The target is sugar fermentation stimulation protein B from Gammaproteobacteria.

Target sequence: MSTLESAKKSQKESDWHRADIVAALHKQGWSLRRLSLHHGYKSAGALKNALDRPWPKGQKIIADAIGISPDEIWPTRYHKAFSGEWN

Starting antibody Fv, numbered sequentially along each chain: VH: QVQLVESGGGVVRPGRSLRLSCAASGFNARTYEMNWVRQAPGKGLEWVAYISPYSSPQYYRDSVKGRFTISRDDSKNTLYLQMNSLRTEDTAVYYCARLPYDFDFISYSSSGESVWGLGTTVTVSS VL: DIVMTQSPLSLSVTPGEPASISCRSSQSLVDFEDKTYLDWYLQKPGHSPQLLIYLLSKRASGVPDRFSGSGSGTEYTLKISRVEAEDVGVYYCMQTLQIDYTFGQGTKLEIK

A model of the two together, with the target as the first chain:
């Protein structure tokens, strides 16, 4: 693995901290509660599950509300190096 | 000044329909969660319906599902509650309400504010 | 549904004395962010409800500091440190953690 390739992986491998995700939502006028209700979930905690574990639909909902791509928020969930890197 | 004004209440027989209106002024209701809450004579408060920012989704208490429809007309900054197949137990004062935010954000309205109308009375009797 | 239970259902207080109203939820009202979705409302005679406390303990705009909210677990308390004549009415706790939103039965506060 080249130094440039390692640097690209390192730069892409840092998921946002959950506090930063929540702050970004707040800047757009959302909370996880309000966004959950807006997307058909009756419980305030529904979209929290996307913070705890991989859930592509919940991740897209949150990312769309922030205005960026999900792979920018959770690079480790979208990078194949973590899921099949054995050789 | 932020205000909600309900109208459209009246006296009707069971099985009939009414449409309640809630005119908002001083804020854009389109971007807020909005609710209907009712209070039967001498009784407590009871949540009825919810409408999300930009009108979708809507939620209803079980006893009114299929009979009541909450909606809004953004061009008039007005919410509606269409009430079909009315029953005597629907007799109440109906309020529209904007409930407080769950976070503080400086470029939004204060999260410590709640706005209620004065209510409109619906009486369902034979 | 989350059931909200208030006690007492009625309370008579001498002006200037403290008052305390309890509310219990059938389940926790805390979400992931450690916010507790418990609000308190006052409905004065002949008026619509007005917000006193939101998110357990935050005072609404314009509400005097003699009103305070607290709680732990599934039990919540509204305290009035010094009751005034304008405080008469019916007090409701309300949960907004999940749909359906639900209120307690109400506590009627009277003077003397």
């Amino acid at each position: 693995m080249s130094t440039l390739e390692s640097a690209k992986k390192s730069q892409k491998e840092s998921d946002w901290h959950r506090a930063d995700i929540v702050a970004a939502l707040h800047k757009q006028g959302w909370s996880l509660r309000r966004l959950s209700l807006h997307h058909g979930y009756k419980s305030a905690g529904a979209l929290k599950n996307a913070l705890d574990r991989p859930w592509p639909k919940g991740q897209k909902i949150i990312a769309d509300a922030i205005g960026i791509s999900p792979d920018e928020i959770w690079p480790t969930r979208y990078h194949k190096a973590f899921s099949g890197e054995w050789n | 000044q932020v205000q909600l004004v309900e109208s459209g209440g009246g006296v009707v027989r069971p099985g009939r329909s009414l449409r309640l209106s809630c005119a908002a002024s001083g804020f854009n209701a389109r971007t807020y969660e909005m609710n209907w809450v009712r209070q039967a004579p001498g009784k407590g408060l009871e949540w009825v319906a919810y409408i999300s920012p930009y009108s979708s989704p809507q939620y209803y208490r079980d006893s009114v599902k299929g009979r009541f429809t909450i909606s809004r007309d953004d061009s008039k900054n007005t919410l509606y509650l269409q009430m079909n197949s009315l029953r005597t137990e629907d007799t109440a004062v109906y309020y529209c309400a904007r409930l407080p935010y769950d976070f503080d954000f400086i470029s939004y309205s204060s999260s410590g504010e709640s706005v209620w109308g004065l209510g409109t009375t619906v009486t369902v009797s034979s | 549904d989350i059931v909200m239970t208030q006690s007492p259902l009625s309370l008579s207080v001498t002006p200037g004395e403290p008052a305390s109203i309890s509310c219990r939820s059938s389940q926790s009202l805390v979400d992931f962010e450690d916010k507790t979705y418990l609000d308190w409302y006052l409905q004065k005679p002949g008026h619509s409800p007005q917000l006193l406390i939101y998110l357990l303990s935050k005072r609404a705009s314009g509400v005097p500091d003699r009103f305070s909210g607290s709680g732990s677990g599934t039990e919540y308390t509204l305290k009035i440190s010094r009751v005034e004549a304008e405080d008469v009415g019916v007090y409701y706790c309300m949960q907004t953690l999940q749909i359906d939103y639900t209120f307690g039965q109400g506590t009627k506060l009277e003077i003397k």

All structures and outcomes here are model predictions, and none comes from an experiment.

## Design 1

The substitutions are VH Phe103→Gly/Phe105→Ile/Glu113→Met, all in CDR-H3. Phe103 lies against target His26, Gly29, Trp30 and Ser31, Phe105 meets target His26 and Lys27, and Glu113 has no stable contact.

These changes weaken predicted binding, so the starting Fv remains the working design. The variant cannot be placed reliably, perhaps because two rings that covered the target are gone.

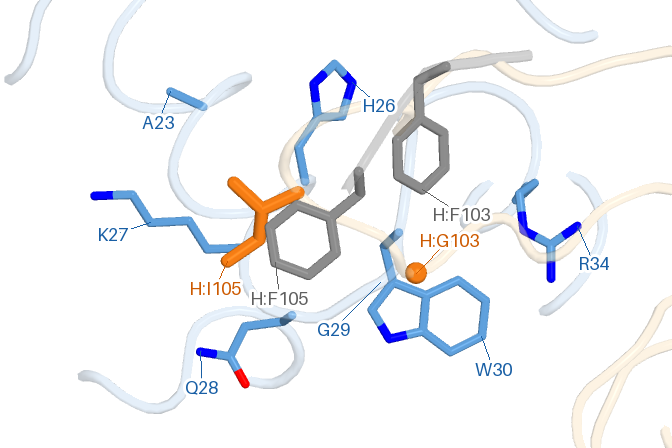
VH Phe103→Gly/Phe105→Ile overlaid on the earlier pose near target His26, Lys27 and Trp30, with old side chains gray, new ones orange and target residues blue. The close-ups each come from a single predicted structure, whose polar contacts are dashed; the text goes by what most predictions agree on, which may be fewer bonds.

## Design 2

VH Thr31→Gln/Phe103→Gln/Phe105→Tyr changes the same two rings and a CDR-H1 threonine that grazes target Arg34.

Predicted binding is far down against the working design. No dependable pose emerges, and polar glutamine may be a poor substitute for the flat face of VH Phe103.

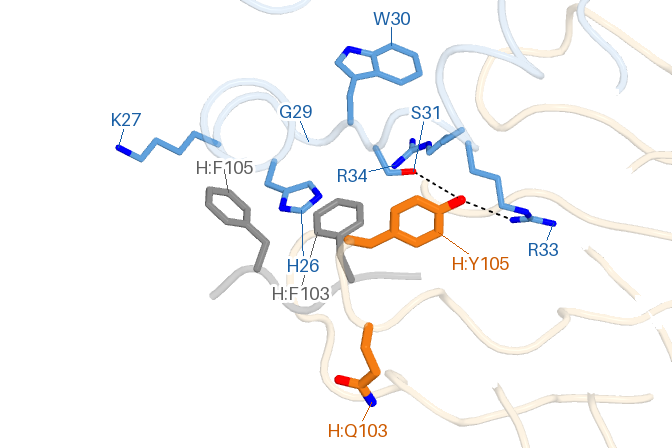
VH Phe103→Gln/Phe105→Tyr with target His26, Gly29 and Trp30.

## Design 3

VH Pro57→Tyr/VL Phe32→Met replaces a CDR-H2 proline resting on target His38 and a CDR-L1 ring among target Arg18, Leu32, Lys48 and Leu51.

Modelled binding deteriorates sharply, and the docking is uncertain. Losing either proline's rigidity or the ring's broad packing could be responsible.

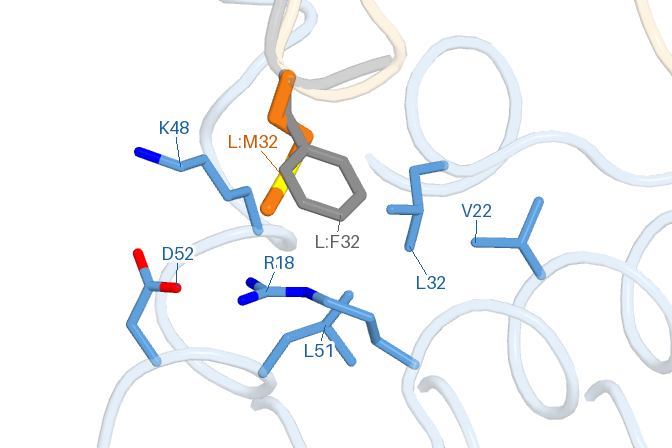
VL Phe32→Met overlaid on the earlier pose near target Arg18, Leu32, Lys48 and Leu51.

## Design 4

In VH Pro57→Asp/VH Phe105→Thr/VL Tyr37→Arg, the old residues touch target His38, the His26 and Lys27 pair, and Arg33, respectively.

With these substitutions, the predicted complex is much weaker. Its geometry is unresolved, but an arginine beside target Arg33 plausibly adds repulsion to the lost packing.

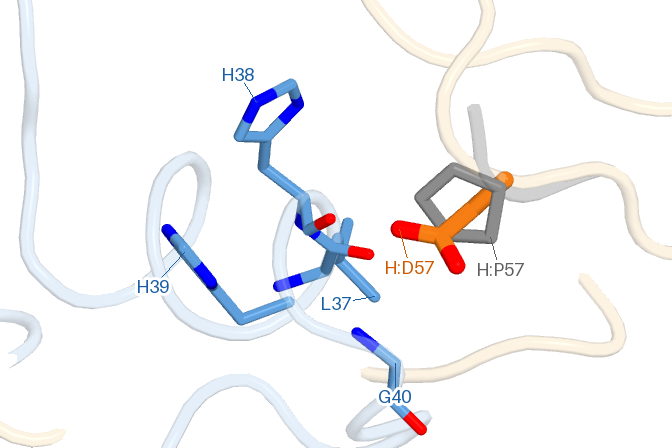
VH Pro57→Asp overlaid on the earlier pose near target His38.

## Design 5

VH Ser56→Arg/Tyr59→Thr/Phe103→Leu alters CDR-H2 along with the CDR-H3 ring. Ser56 has a backbone hydrogen bond to target His38. Tyr59 hydrogen-bonds to the target backbone at Leu37, Gly40 and Tyr41 and leans on Gly40 and Lys42.

The computed verdict is greatly reduced binding, without a trustworthy pose. Threonine is probably too short to reach the tyrosine's partners.

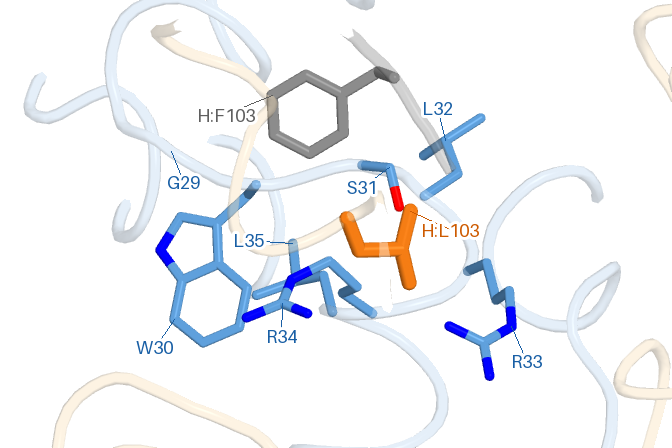
VH Phe103→Leu overlaid on the earlier pose near target Gly29, Trp30 and Ser31.

## Design 6

Next is VH Ser52→Met/VH Phe103→Asn/VL Ile99→Tyr. Besides the ring, it replaces a serine hydrogen-bonded to target His38 and a CDR-L3 isoleucine that holds target Lys42 through packing and a backbone hydrogen bond.

The set is predicted to weaken binding severely. No clear pose results, and methionine may crowd a site suited to a small hydroxyl.

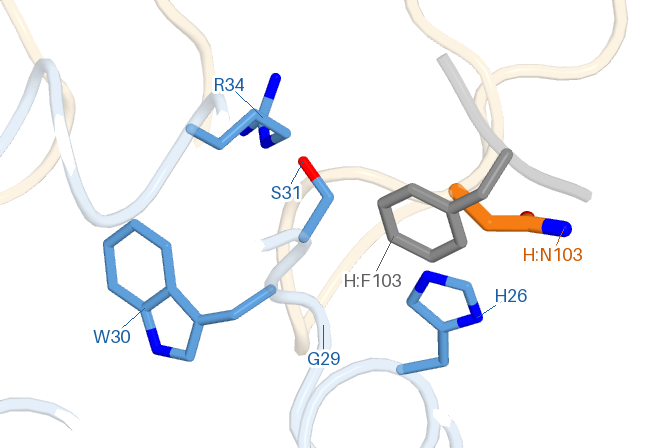
VH Phe103→Asn overlaid on the earlier pose near target His26 and Trp30.

## Design 7

The substitutions are VH Pro53→Leu/VH Ser56→Lys/VL Leu97→Ile. Pro53, in CDR-H2, only brushes target Arg34 and His38. Ser56 and Leu97 make backbone hydrogen bonds to target His38 and Ala44, respectively.

Predicted binding is up, and this becomes the working design. VH Leu53 packs against target Trp30 and His38, and both backbone bonds persist, although VH Tyr59 loses its bond to target Tyr41. The leucine's added nonpolar contact is the likeliest contributor, but it is not tested alone.

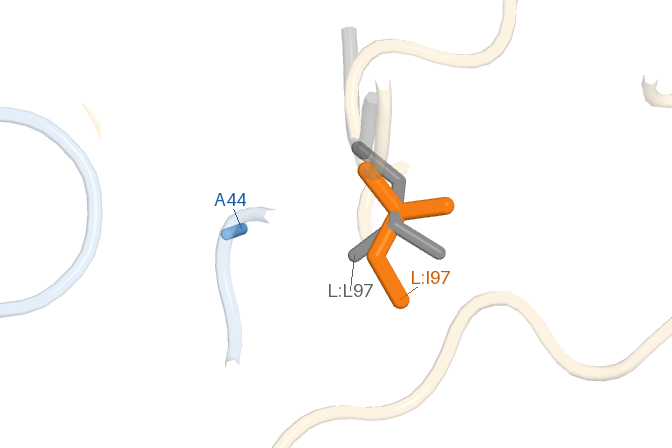
VL Leu97→Ile beside target Ala44.

## Design 8

VH Tyr108→Leu/Ser114→Asp falls within CDR-H3. Tyr108 rests on target Gly29 and hydrogen-bonds to its backbone, while Ser114 has no regular partner.

Modelled binding deteriorates relative to the working design. Neither new residue engages the target, suggesting that the tyrosine's reach and hydroxyl are missed.

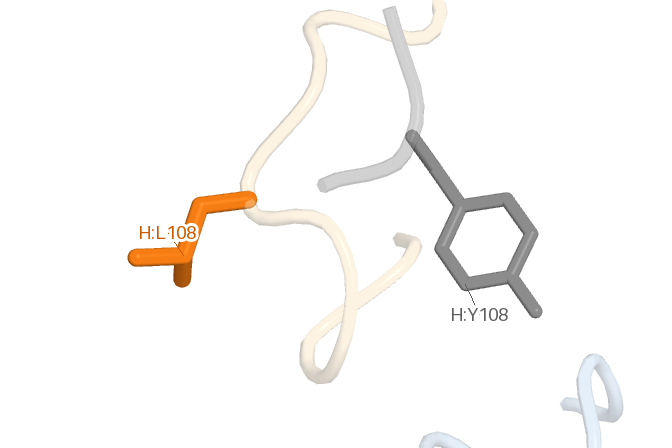
VH Tyr108→Leu, with the old binder overlaid on the new pose.

## Design 9

The set is VH Tyr59→Asp/VL Gln98→Asp/VL Tyr101→Gln. Tyr59 bonds to the backbone of target Leu37 and covers Gly40 and Lys42. In CDR-L3, Gln98 skims target Lys42 and Ser43, and Tyr101 hydrogen-bonds to target Arg33.

Once these are introduced, the computed complex is far weaker and has no settled pose. Any attraction between the aspartates and target Lys42 apparently fails to offset losing two tyrosines.

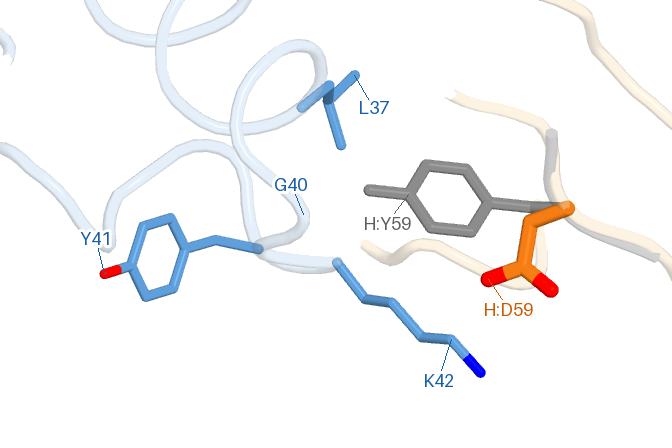
VH Tyr59→Asp overlaid on the earlier pose near target Leu37, Gly40 and Lys42.

## Design 10

VH Asp102→Trp/VL Phe32→Trp enlarges two side chains. Asp102 hydrogen-bonds to target Ser31 and lies against Arg33, and Phe32 touches target Arg18, Lys48 and Leu51.

This binder is expected to bind far more weakly than the working design. Its placement is uncertain, and one or both sites may lack room for tryptophan.

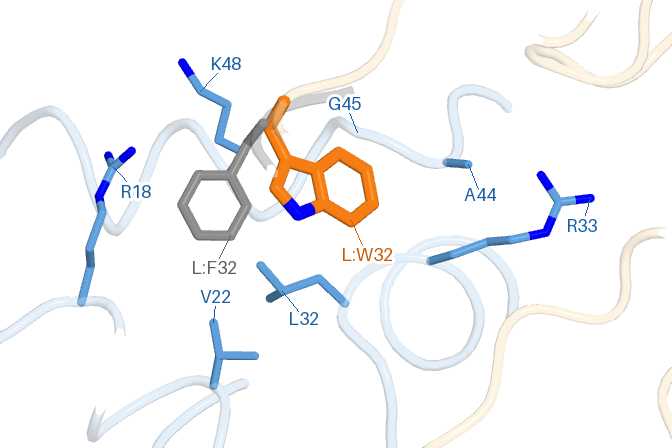
VL Phe32→Trp with target Arg18, Val22, Leu32 and Lys48.

## Design 11

In VH Glu33→Val/VL Glu33→Ser/VL Ile99→Trp, the VH glutamate forms a salt bridge with target Arg33, the VL glutamate touches target Val22, and the isoleucine holds target Lys42.

The verdict is a large drop in predicted binding, with no reliable pose. Removing two acids facing a basic surface may hurt, as may the bulk at VL 99.

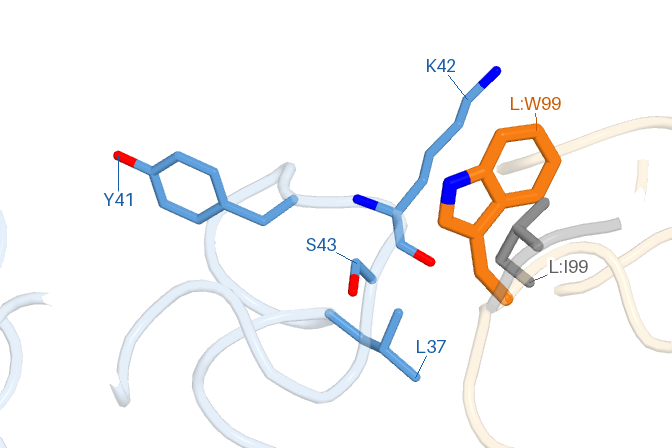
VL Ile99→Trp overlaid on the earlier pose near target Leu37 and Lys42.

## Design 12

VH Lys56→Thr/VL Phe32→Val replaces a lysine with a backbone bond to target His38 and the ring against target Arg18, Lys48 and Leu51.

The pair weakens modelled binding. VL Val32 reaches only target Lys48, VH Thr56 just grazes target His38, and VH Leu53 leaves target Trp30. VH Tyr54 gains packing on target His38 and VL Glu33 a hydrogen bond to target His26, seemingly too little to compensate.

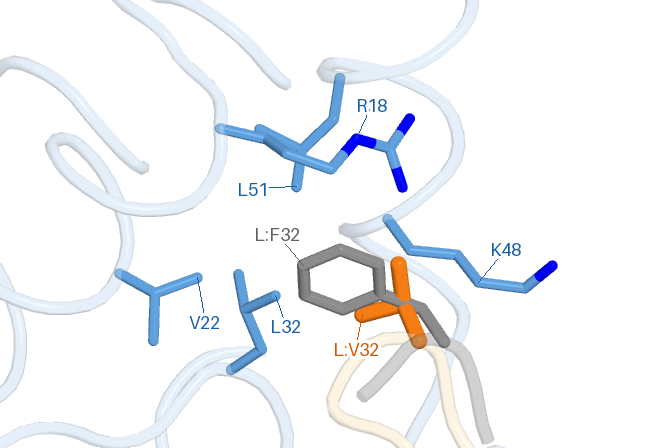
VL Phe32→Val with target Arg18, Lys48 and Leu51.

## Design 13

The substitutions are VH Thr31→Arg/VH Tyr54→Gly/VL Thr96→Asn. The threonines make backbone hydrogen bonds to target Arg34 and Arg33, respectively, and Tyr54 has no lasting contact.

Computed binding is up, making this the working design. Both backbone bonds remain, while VH Glu33 loses its salt bridge to target Arg33 and VL Phe32 its contact with target Arg18. The contacts do not explain the gain.

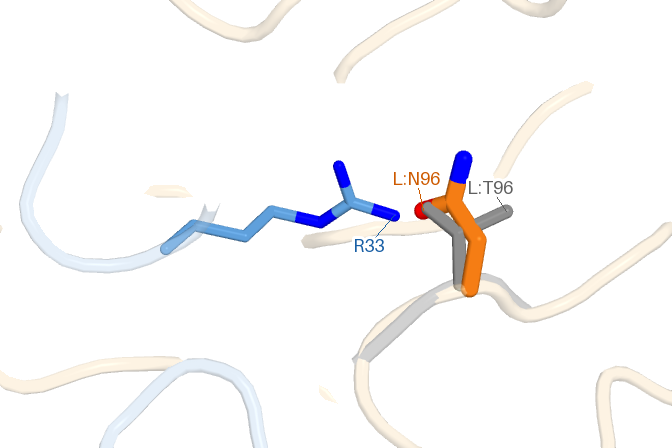
VL Thr96→Asn beside target Arg33.

## Design 14

VH Phe103→Gly/VH Phe105→Leu/VL Phe32→Gly replaces three rings. Phe103 now spans target His26, Gly29, Trp30, Ser31 and Arg34, Phe105 rests on target Gly29, and Phe32 meets target Leu32, Lys48 and Leu51.

Predicted binding deteriorates steeply. None of the replacements holds a contact, and the binder shifts. VL Asp31 gains a salt bridge to target Lys48, but VH Arg31 and Glu33 lose their bonds to target Arg34. The rings together probably anchor the original orientation.

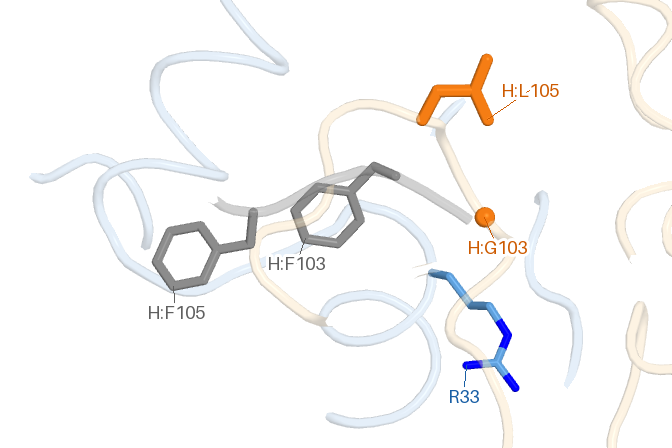
VH Phe103→Gly/Phe105→Leu near target Arg33, with the old binder overlaid on the new pose.

## Design 15

VH Ser109→Phe/Ser111→Ala changes two CDR-H3 serines, neither in stable contact with the target.

With these in place, the predicted complex is tighter, and the pair is carried forward. VH Phe109 packs against target Arg34, while VH Ala111 stays free. Packing also appears between VH Glu33 and target Arg34, VH Phe105 and target Gln28, and VL Phe32 and target Val22. Aromatic rings pair well with arginine, so the phenylalanine is the likelier cause, though it is not isolated.

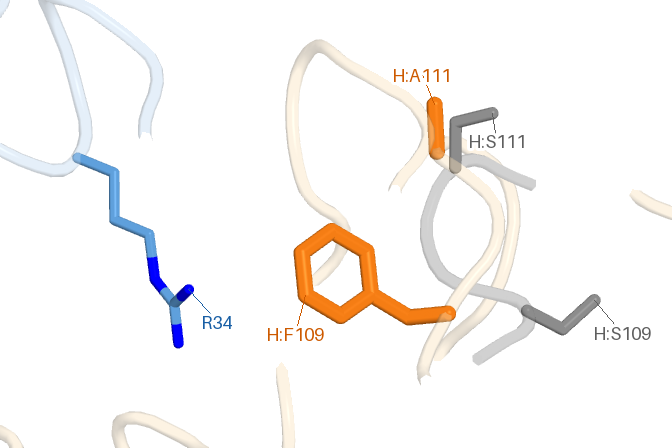
VH Ser109→Phe/Ser111→Ala with target Arg34.

## Design 16

The set is VH Tyr50→Gln/Tyr59→Phe/Phe103→Ser. Tyr50 lightly touches target Leu37 and His38, Tyr59 bonds to the target backbone at Leu37, Gly40 and Tyr41, and Phe103 covers the patch around target Trp30.

This binder is predicted to bind much more weakly than the working design, and it finds no convincing pose. The missing hydroxyl at VH 59 and the missing ring at VH 103 are both plausible causes.

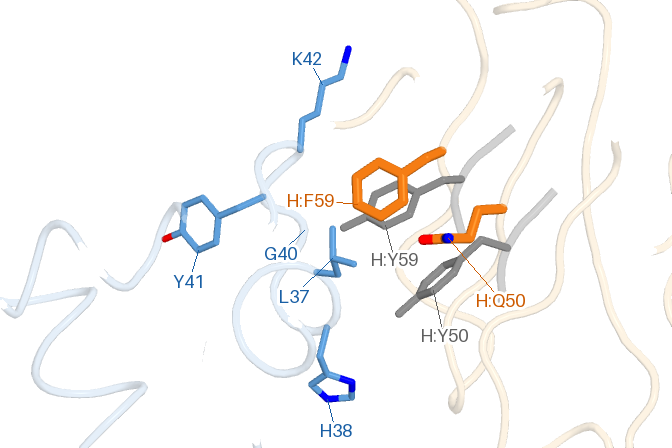
VH Tyr50→Gln/Tyr59→Phe with target Leu37, His38, Gly40 and Tyr41.

## Final design

The best overall is design 15, which includes the substitutions of designs 7 and 13 and is predicted to bind far better than the start.

Final sequence: VH: QVQLVESGGGVVRPGRSLRLSCAASGFNARRYEMNWVRQAPGKGLEWVAYISLGSKPQYYRDSVKGRFTISRDDSKNTLYLQMNSLRTEDTAVYYCARLPYDFDFISYFSAGESVWGLGTTVTVSS VL: DIVMTQSPLSLSVTPGEPASISCRSSQSLVDFEDKTYLDWYLQKPGHSPQLLIYLLSKRASGVPDRFSGSGSGTEYTLKISRVEAEDVGVYYCMQNIQIDYTFGQGTKLEIK

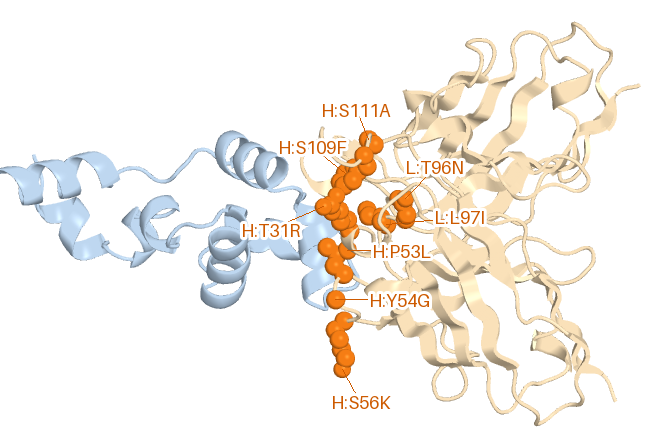
The final complex, with the target pale blue, the binder pale orange and side chains that differ from the start as orange spheres.

## What the predictions favor

The predictions favor phenylalanine at VH 103 and 105, over the target stretch from His26 to Ser31, and at VL 32, among target Val22, Leu32, Lys48 and Leu51. They also favor tyrosine at VH 59 and 108, where it can reach the target backbone. Added nonpolar packing accompanies gains, with VH Leu53 on target Trp30 and VH Phe109 on target Arg34.

Polar contacts complete the favored interface. VH Ser52 bonds to target His38, VH Asp102 to target Ser31 and VL Tyr101 to target Arg33, while VH Glu33 ends in a salt bridge with target Arg34. Positions that bond through the backbone, such as VH 31, VL 96 and VL 97, can accept a new side chain.

The predictions disfavor replacing the established rings, even with other aromatics, as well as losing VH Pro57, putting bulky rings at VH 102 or VL 99, and placing arginine at VL 37. Every design combines substitutions, so each single-position preference remains an inference.